# Variants of a minibinder against an Ornithinimicrobium glyoxalase

The target was a glyoxalase from Ornithinimicrobium: MVTVDCEDPHELAGFWQRAMGAETAHESEDFVVLTGEPRLAFQRVEQPSAGKNRLHLDLAGTDRTTEVARLVELGAEVVRNHDVDGFAWTVMRDPAGNEFCVADAED

The starting binder was: QTFIEELDGASIVFVEYPASASGGRPLYVLVYLAASPAAEIRLAAHVLRKLKLRTPMERRIARHIKARLINIIEDPDASPEERARALAVWRAAQ

Co-folded model of the target and the binder:
């Protein structure tokens, strides 16, 4: 189980549930667990570490622009775009400010 | 299918989600957690050296780790030391 420290585990788990098509496996006041293998969990803490939790998302079967638009509607923010040697990805932030990336699936 | 590696308090988890959840192709999620930028970059180097690039999954993991290094190299908030470390690892993986 991978645990992400955050100030609001319900809001953040709700975002990632919708982004990944996961479901809630467990929910309490300070702790939410999503389905999957390994499971993603979100733990309330008063002061998350100064470092950034980083999550990468590689979407298959959908182009990057479409997925970026969908994730913005869910509450994510675009940071910047990259294109290196024909491989393109978008750096985004989730509602808690954690960075993640969206890329096209590799053919 | 899942790939997990850990080094110096940093971890990487690569998860493949079923096609039905992603509209016809598997959804891939790379979870990268690190306690420090130095640990993150060392883990990236470790994984890039370990991968044999024999499967589509290994090639996808390598591409995403290289992208993470570029993110650091071009991040306006990254320190010069972080950029130099990330660039060195990226060049070694070419």
């Amino acid at each position: 189980m991978v645990t992400v420290d955050c100030e609001d585990p319900h809001e953040l788990a709700g975002f990632w549930q919708r982004a990944m098509g996961a479901e809630t496996a467990h929910e309490s006041e300070d702790f939410v667990v999503l389905t999957g293998e390994p499971r993603l969990a979100f733990q309330r803490v008063e002061q998350p570490s100064a470092g950034k939790n980083r999550l990468h998302l590689d979407l298959a079967g959908t182009d990057r622009t479409t997925e970026v638009a969908r994730l913005v509607e869910l509450g994510a923010e675009v940071v910047r775009n990259h294109d290196v040697d024909g491989f393109a990805w978008t750096v985004m932030r989730d509602p808690a400010g954690n960075e993640f990336c969206v890329a096209d699936a590799e053919d | 299918q899942t790939f997990i590696e850990e080094l110096d308090g940093a971890s990487i988890v690569f998860v493949e989600y079923p096609a039905s959840a992603s509209g016809g192709r598997p959804l891939y999620v790379l979870v990268y957690l690190a306690a420090s930028p130095a640990a993150e970059i060392r883990l990236a180097a470790h994984v890039l050296r370990k991968l044999k690039l024999r499967t589509p999954m290994e090639r996808r993991i390598a591409r995403h780790i290289k992208a993470r290094l570029i993110n650091i190299i071009e991040d306006p908030d990254a320190s010069p030391e972080e950029r130099a470390r990330a660039l060195a690892v990226w060049r070694a993986a070419q």

All structures and outcomes here were computed rather than measured, and real binding may differ.

## The second helix and its neighbours

The first variant swapped binder arginine 25 to leucine and histidine 64 to asparagine, and predicted binding stayed about the same. Leu25 only grazed the target, and Asn64 lost the histidine's hydrogen bond to target Asp58, suggesting that bond was dispensable here. Neither swap was kept.

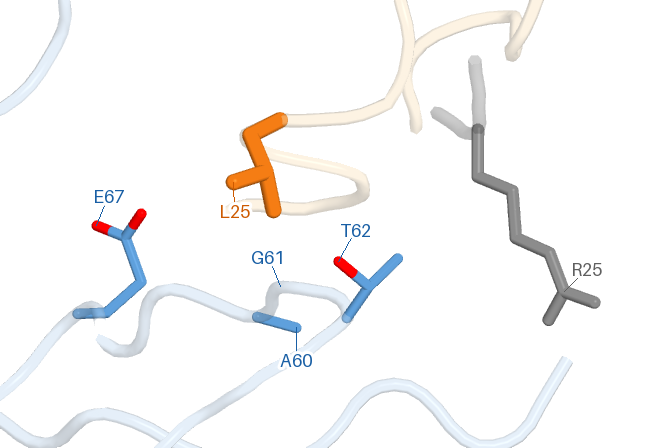
Arginine 25 (gray, old binder overlaid on the new pose) to leucine (orange), near target Ala60 and Gly61 (blue). Dashes in these pictures mark polar contacts in a single prediction; the text counts only contacts that most of the models share.

With leucine 33 to isoleucine, arginine 63 to glutamate and isoleucine 70 to leucine, the binder's predicted hold was far weaker. Binder Arg63 had formed a salt bridge with target Glu106, which glutamate might repel, but no reliable pose emerged to check this.

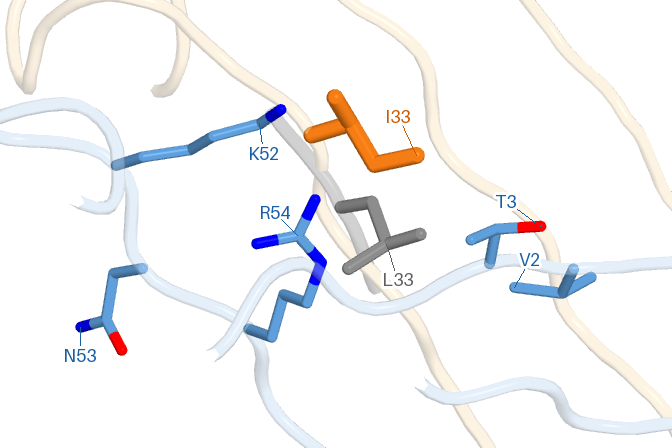
Leucine 33 to isoleucine, near target Val2 and Asn53.

Leucine 27 to arginine was predicted to improve on the start, and became the best design so far. Where leucine had only brushed the target, Arg27 made a backbone hydrogen bond with target Ala60 and packed against Ala105. Better pairing with the target's strand probably explained the gain.

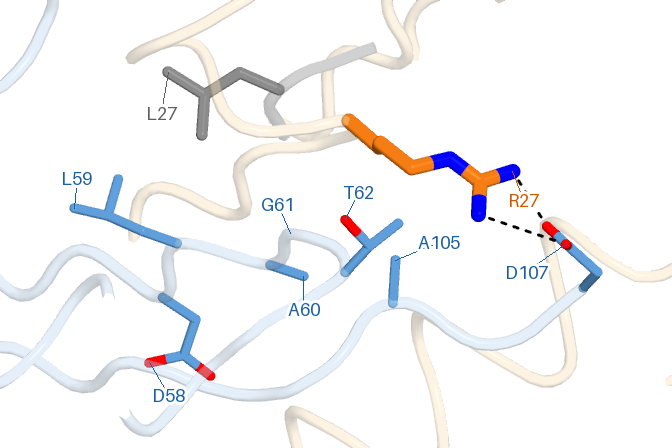
Leucine 27 to arginine, near target Ala60 and Ala105.

Next came tyrosine 17 to arginine, asparagine 71 to tyrosine and aspartate 75 to glycine, which sharply reduced predicted binding. Arg17 lost the contacts with target Glu37, and bulky Tyr71 traded hydrogen bonds with target Arg80 and Trp89 for one with Glu99. Either change could have mattered, whereas binder Asp75 had hardly made contact.

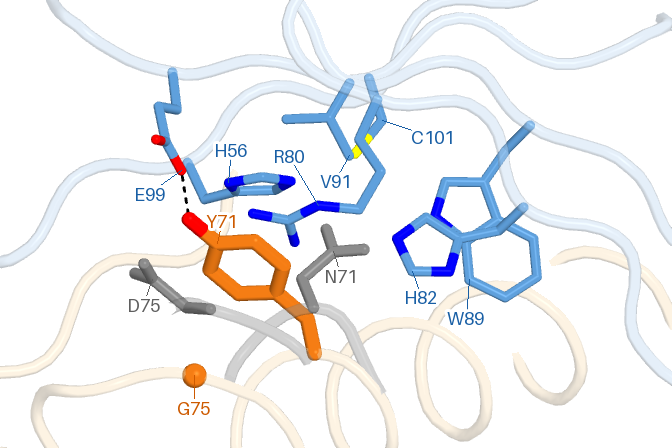
Asparagine 71 to tyrosine and aspartate 75 to glycine, near target Arg80, Trp89 and Glu99.

With threonine 55 to asparagine and asparagine 71 to glutamate, the modelled hold was far weaker. Binder position 55 made no lasting contact either way. Glu71 still bonded to target Trp89, but lost Arg80 and sat near the like charge of Glu99, suggesting that a small neutral amide suited this site better.

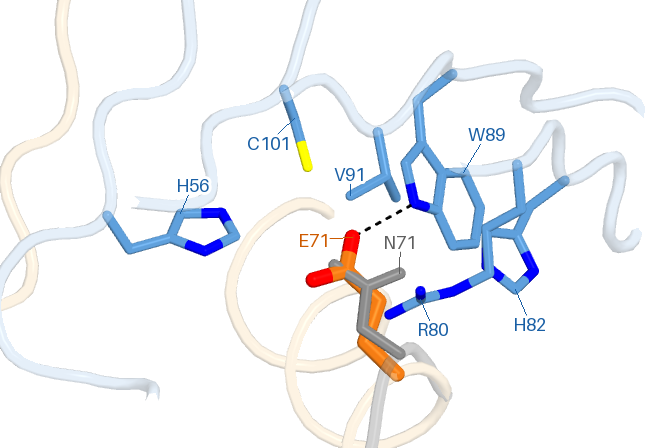
Asparagine 71 to glutamate, near target Arg80 and Trp89.

Glutamate 74 to leucine was expected to be neutral relative to the best design so far, and was not kept. Both side chains lay against target His82, so the charge seemed unnecessary.

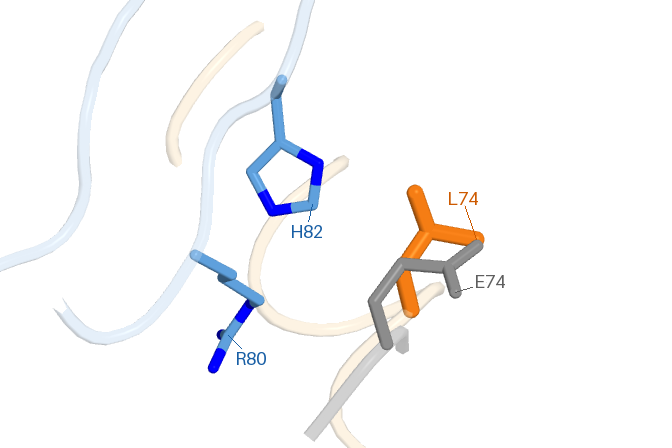
Glutamate 74 to leucine, near target Arg80 and His82.

## The binder's sheet and the target's strand

For valine 13 to arginine with leucine 33 to alanine, the prediction was much stronger binding, and both were carried forward. Arg13 formed a salt bridge with target Glu37, where valine had made no stable contact. Ala33 gave up packing against target Val2, Asn53 and Leu55. The new charge pair seemed the likelier cause, though neither swap was tried alone.

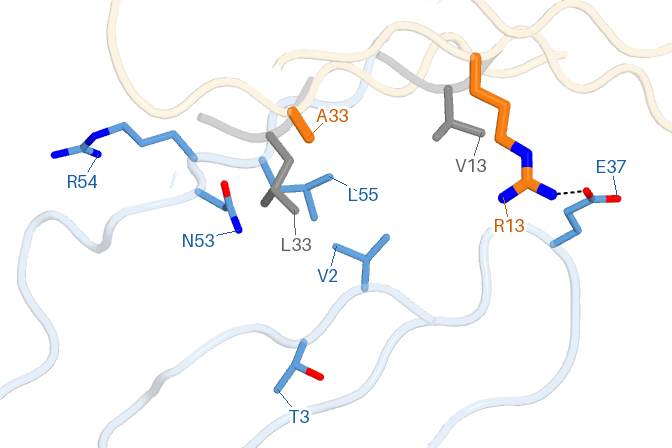
Valine 13 to arginine and leucine 33 to alanine, near target Glu37, Val2 and Leu55.

In the arginine 27 to tyrosine variant, the computed hold was far weaker. The backbone bond to target Ala60 disappeared, and the binder's preceding loop lost contacts with target Met20, Leu59 and Arg70. The ring may have fitted poorly at this end of the strand.

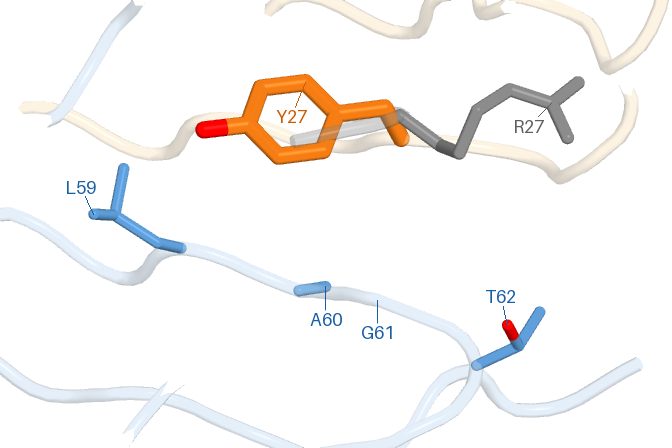
Arginine 27 to tyrosine, near target Leu59 and Ala60.

Leucine 30 to phenylalanine, tyrosine 32 to phenylalanine and alanine 33 to aspartate were together predicted to be neutral, and were set aside. Phe30 and Phe32 preserved the backbone bonds to target Asp58 and His56. The tyrosine's hydrogen bond to Asp58 was lost, perhaps offset by a salt bridge from binder Asp33 to target Arg54.

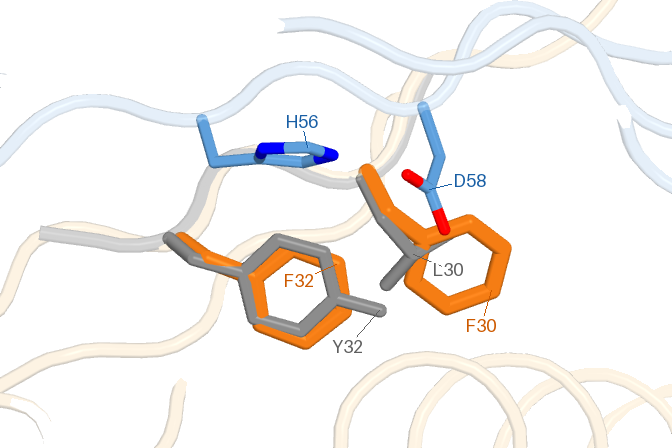
Leucine 30 and tyrosine 32 to phenylalanine, near target His56 and Asp58.

Alanine 34 to glutamate followed, and greatly reduced predicted binding. The backbone bond with target Arg54 broke and the binder shifted its pose. An acid near arginine might look attractive, but apparently it could not be accommodated with the strands still paired.

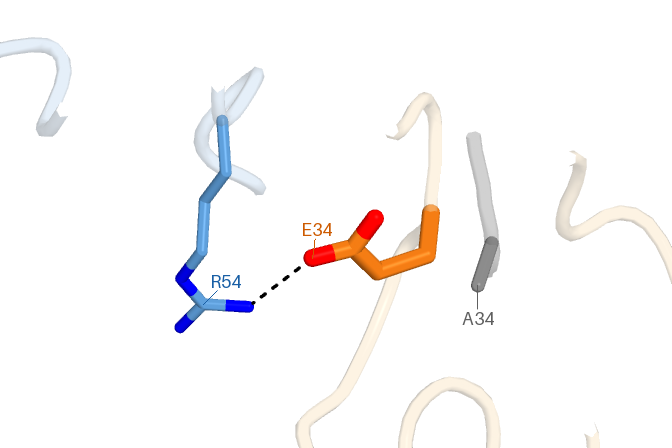
Alanine 34 to glutamate, near target Arg54.

With glycine 24 to lysine, alanine 34 to asparagine and alanine 67 to methionine, the expected hold was weaker. Asn34 kept its backbone bond, and Met67 extended the packing from target Trp89 to Asp58, Phe87 and Cys101. Lys24, however, lost glycine's backbone bond to target Arg70. The disturbed loop may have outweighed the added packing, though no swap was isolated.

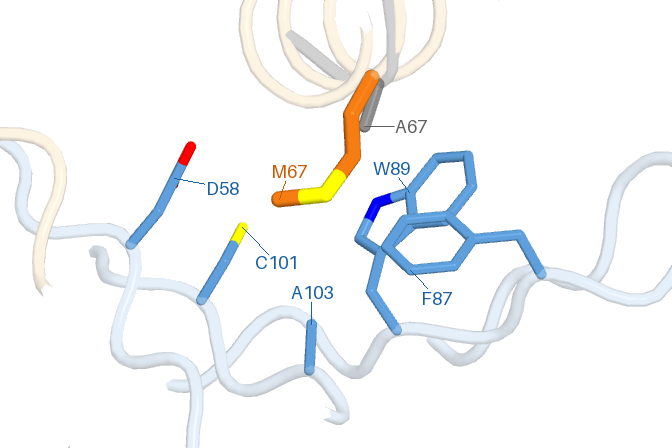
Alanine 67 to methionine, near target Phe87, Trp89 and Cys101.

Leucine 30 to glutamine was predicted to be detrimental relative to the best design so far. The backbone bond with target Asp58 persisted, so the contacts did not explain the loss.

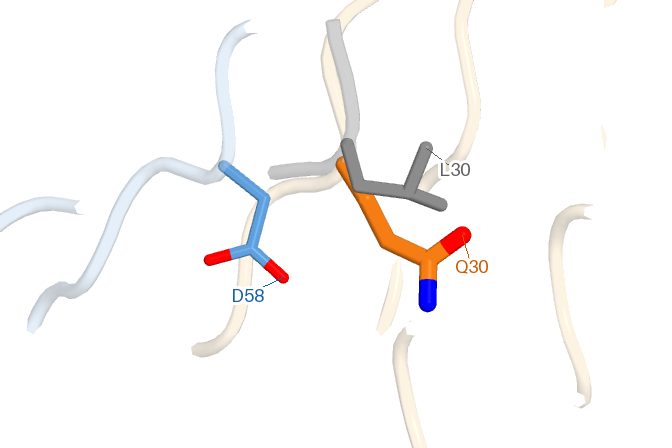
Leucine 30 to glutamine, near target Asp58.

Combining arginine 27 to glutamate, alanine 33 to leucine and isoleucine 73 to serine enhanced predicted binding, and all three were kept. Glu27 retained the backbone bond with target Ala60 despite the reversed charge, and packed against Ala105. Leu33 regained the hydrophobic target residues Val2 and Leu55, while Ser73 stayed out of contact. The restored packing plausibly helped, and would point to binder Arg13 as the source of the earlier gain.

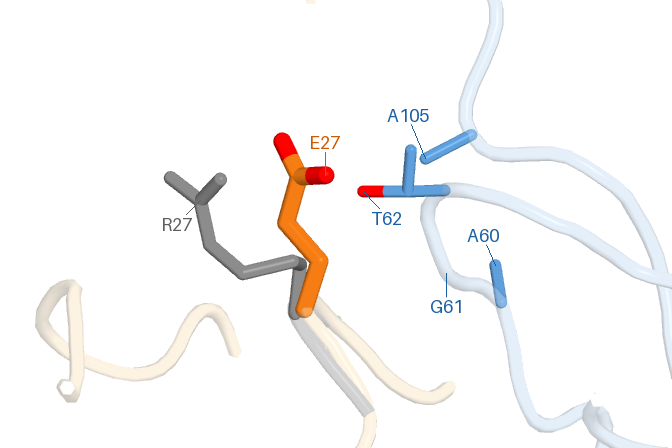
Arginine 27 to glutamate, near target Ala60 and Ala105.

## Side chains along the third strand

In the tyrosine 28 to arginine variant, the predicted hold was weaker. The backbone stayed paired with target Ala60, but the side chain moved from target Ala105 to Glu106, and binder Arg63 lost its bond to that glutamate's backbone. The flat ring seemed better suited to the two alanines.

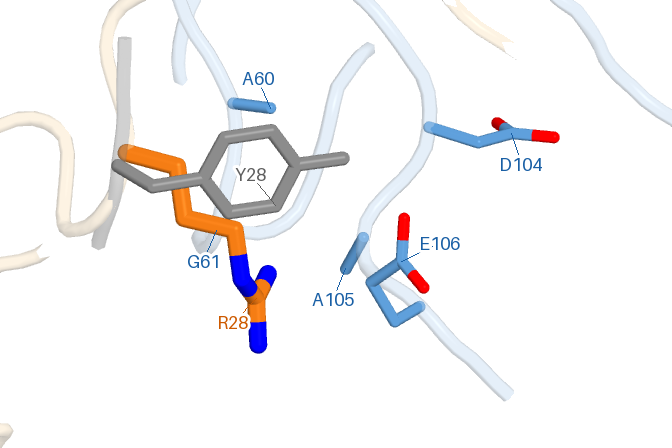
Tyrosine 28 to arginine, near target Ala60, Ala105 and Glu106.

Tyrosine 32 to leucine, arginine 63 to methionine and arginine 68 to serine were together expected to be strongly detrimental. Leu32 kept its backbone bond but lost the side-chain contacts with target His56 and Asp58, and Ser68 also let go of His56. Met63 still packed but could not donate arginine's hydrogen bonds to the backbone of target Glu106 and Asp107. Any of these losses could have contributed.

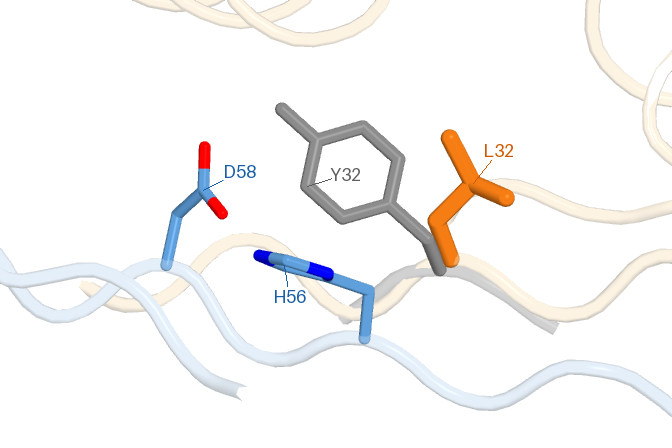
Tyrosine 32 to leucine, near target His56 and Asp58.

Another variant took tyrosine 17 to proline, leucine 30 to phenylalanine and leucine 33 to isoleucine, with no clear change in predicted binding. Pro17 still leaned on target Glu37 without the hydrogen bond, Phe30 stayed paired with target Asp58, and Ile33 touched target Asn53 instead of Val2 and Leu55. A new salt bridge from binder Arg25 to target Glu67 may have compensated. None was kept.

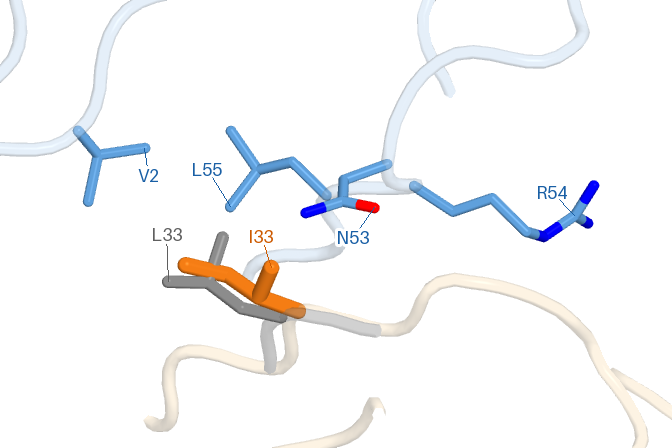
Leucine 33 to isoleucine, near target Val2, Asn53 and Leu55.

When leucine 30 to glutamine was tried on this newer background, the modelled hold was about unchanged, and leucine stayed. Glutamine lost the packing against target Asp58 but retained the backbone bond. The contacts gave no reason for the difference from its earlier result.

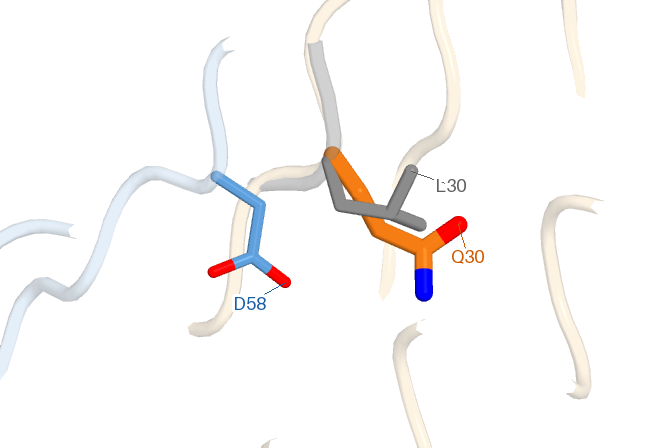
Leucine 30 to glutamine, beside target Asp58.

Glycine 9 to glutamine with tyrosine 32 to leucine was predicted to fall below the best design so far. Gln9 lost only a glancing contact with target Asn53, whereas Leu32 again gave up the ring's packing against target His56 and Asp58. Since phenylalanine had been tolerated, the ring probably mattered more than the hydroxyl, although position 32 was never changed alone.

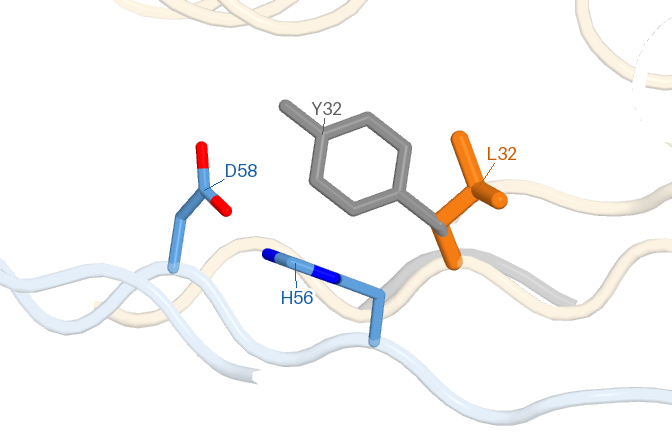
Tyrosine 32 to leucine, beside target His56 and Asp58.

## The whole interface

The best design overall, predicted to bind far better than the start, carried valine 13 to arginine, leucine 27 to glutamate and isoleucine 73 to serine: QTFIEELDGASIRFVEYPASASGGRPEYVLVYLAASPAAEIRLAAHVLRKLKLRTPMERRIARHIKARLINISEDPDASPEERARALAVWRAAQ

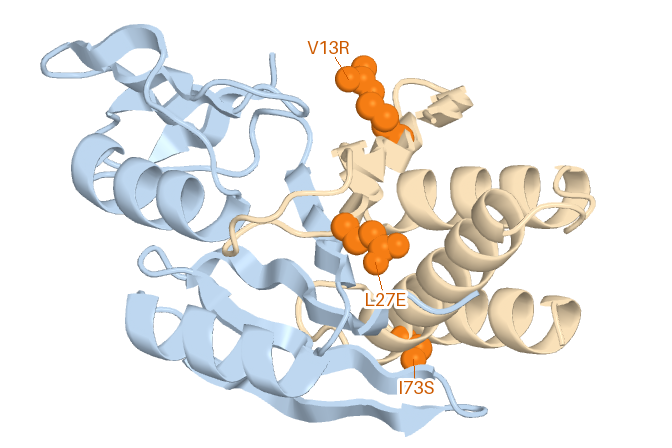
The final complex, with the target pale blue, the binder pale orange and side chains differing from the start as orange spheres.

The predictions favored a binder strand paired through the backbone of positions 27, 28, 30, 32 and 34 with target Ala60, Asp58, His56 and Arg54. Along it, they preferred a flexible side chain of either charge at 27, aromatic rings at 28 and 32, and alanine at 34. Leucine served at 30 and 33, though both sites tolerated alternatives.

Around the strand, the favored design had Arg13 facing target Glu37 and glycine at loop position 24. Its helix offered Arg63 to target Glu106, Arg68 to target His56 and neutral Asn71 to target Trp89, although the evidence for all these came from combined swaps.

The predictions argued most directly against tyrosine at binder position 27, arginine at 28 and glutamate at 34, and less directly against leucine at 32, an acid at 63, and an acid or bulky ring at 71. Above all, they favored keeping both ends of the strand paired.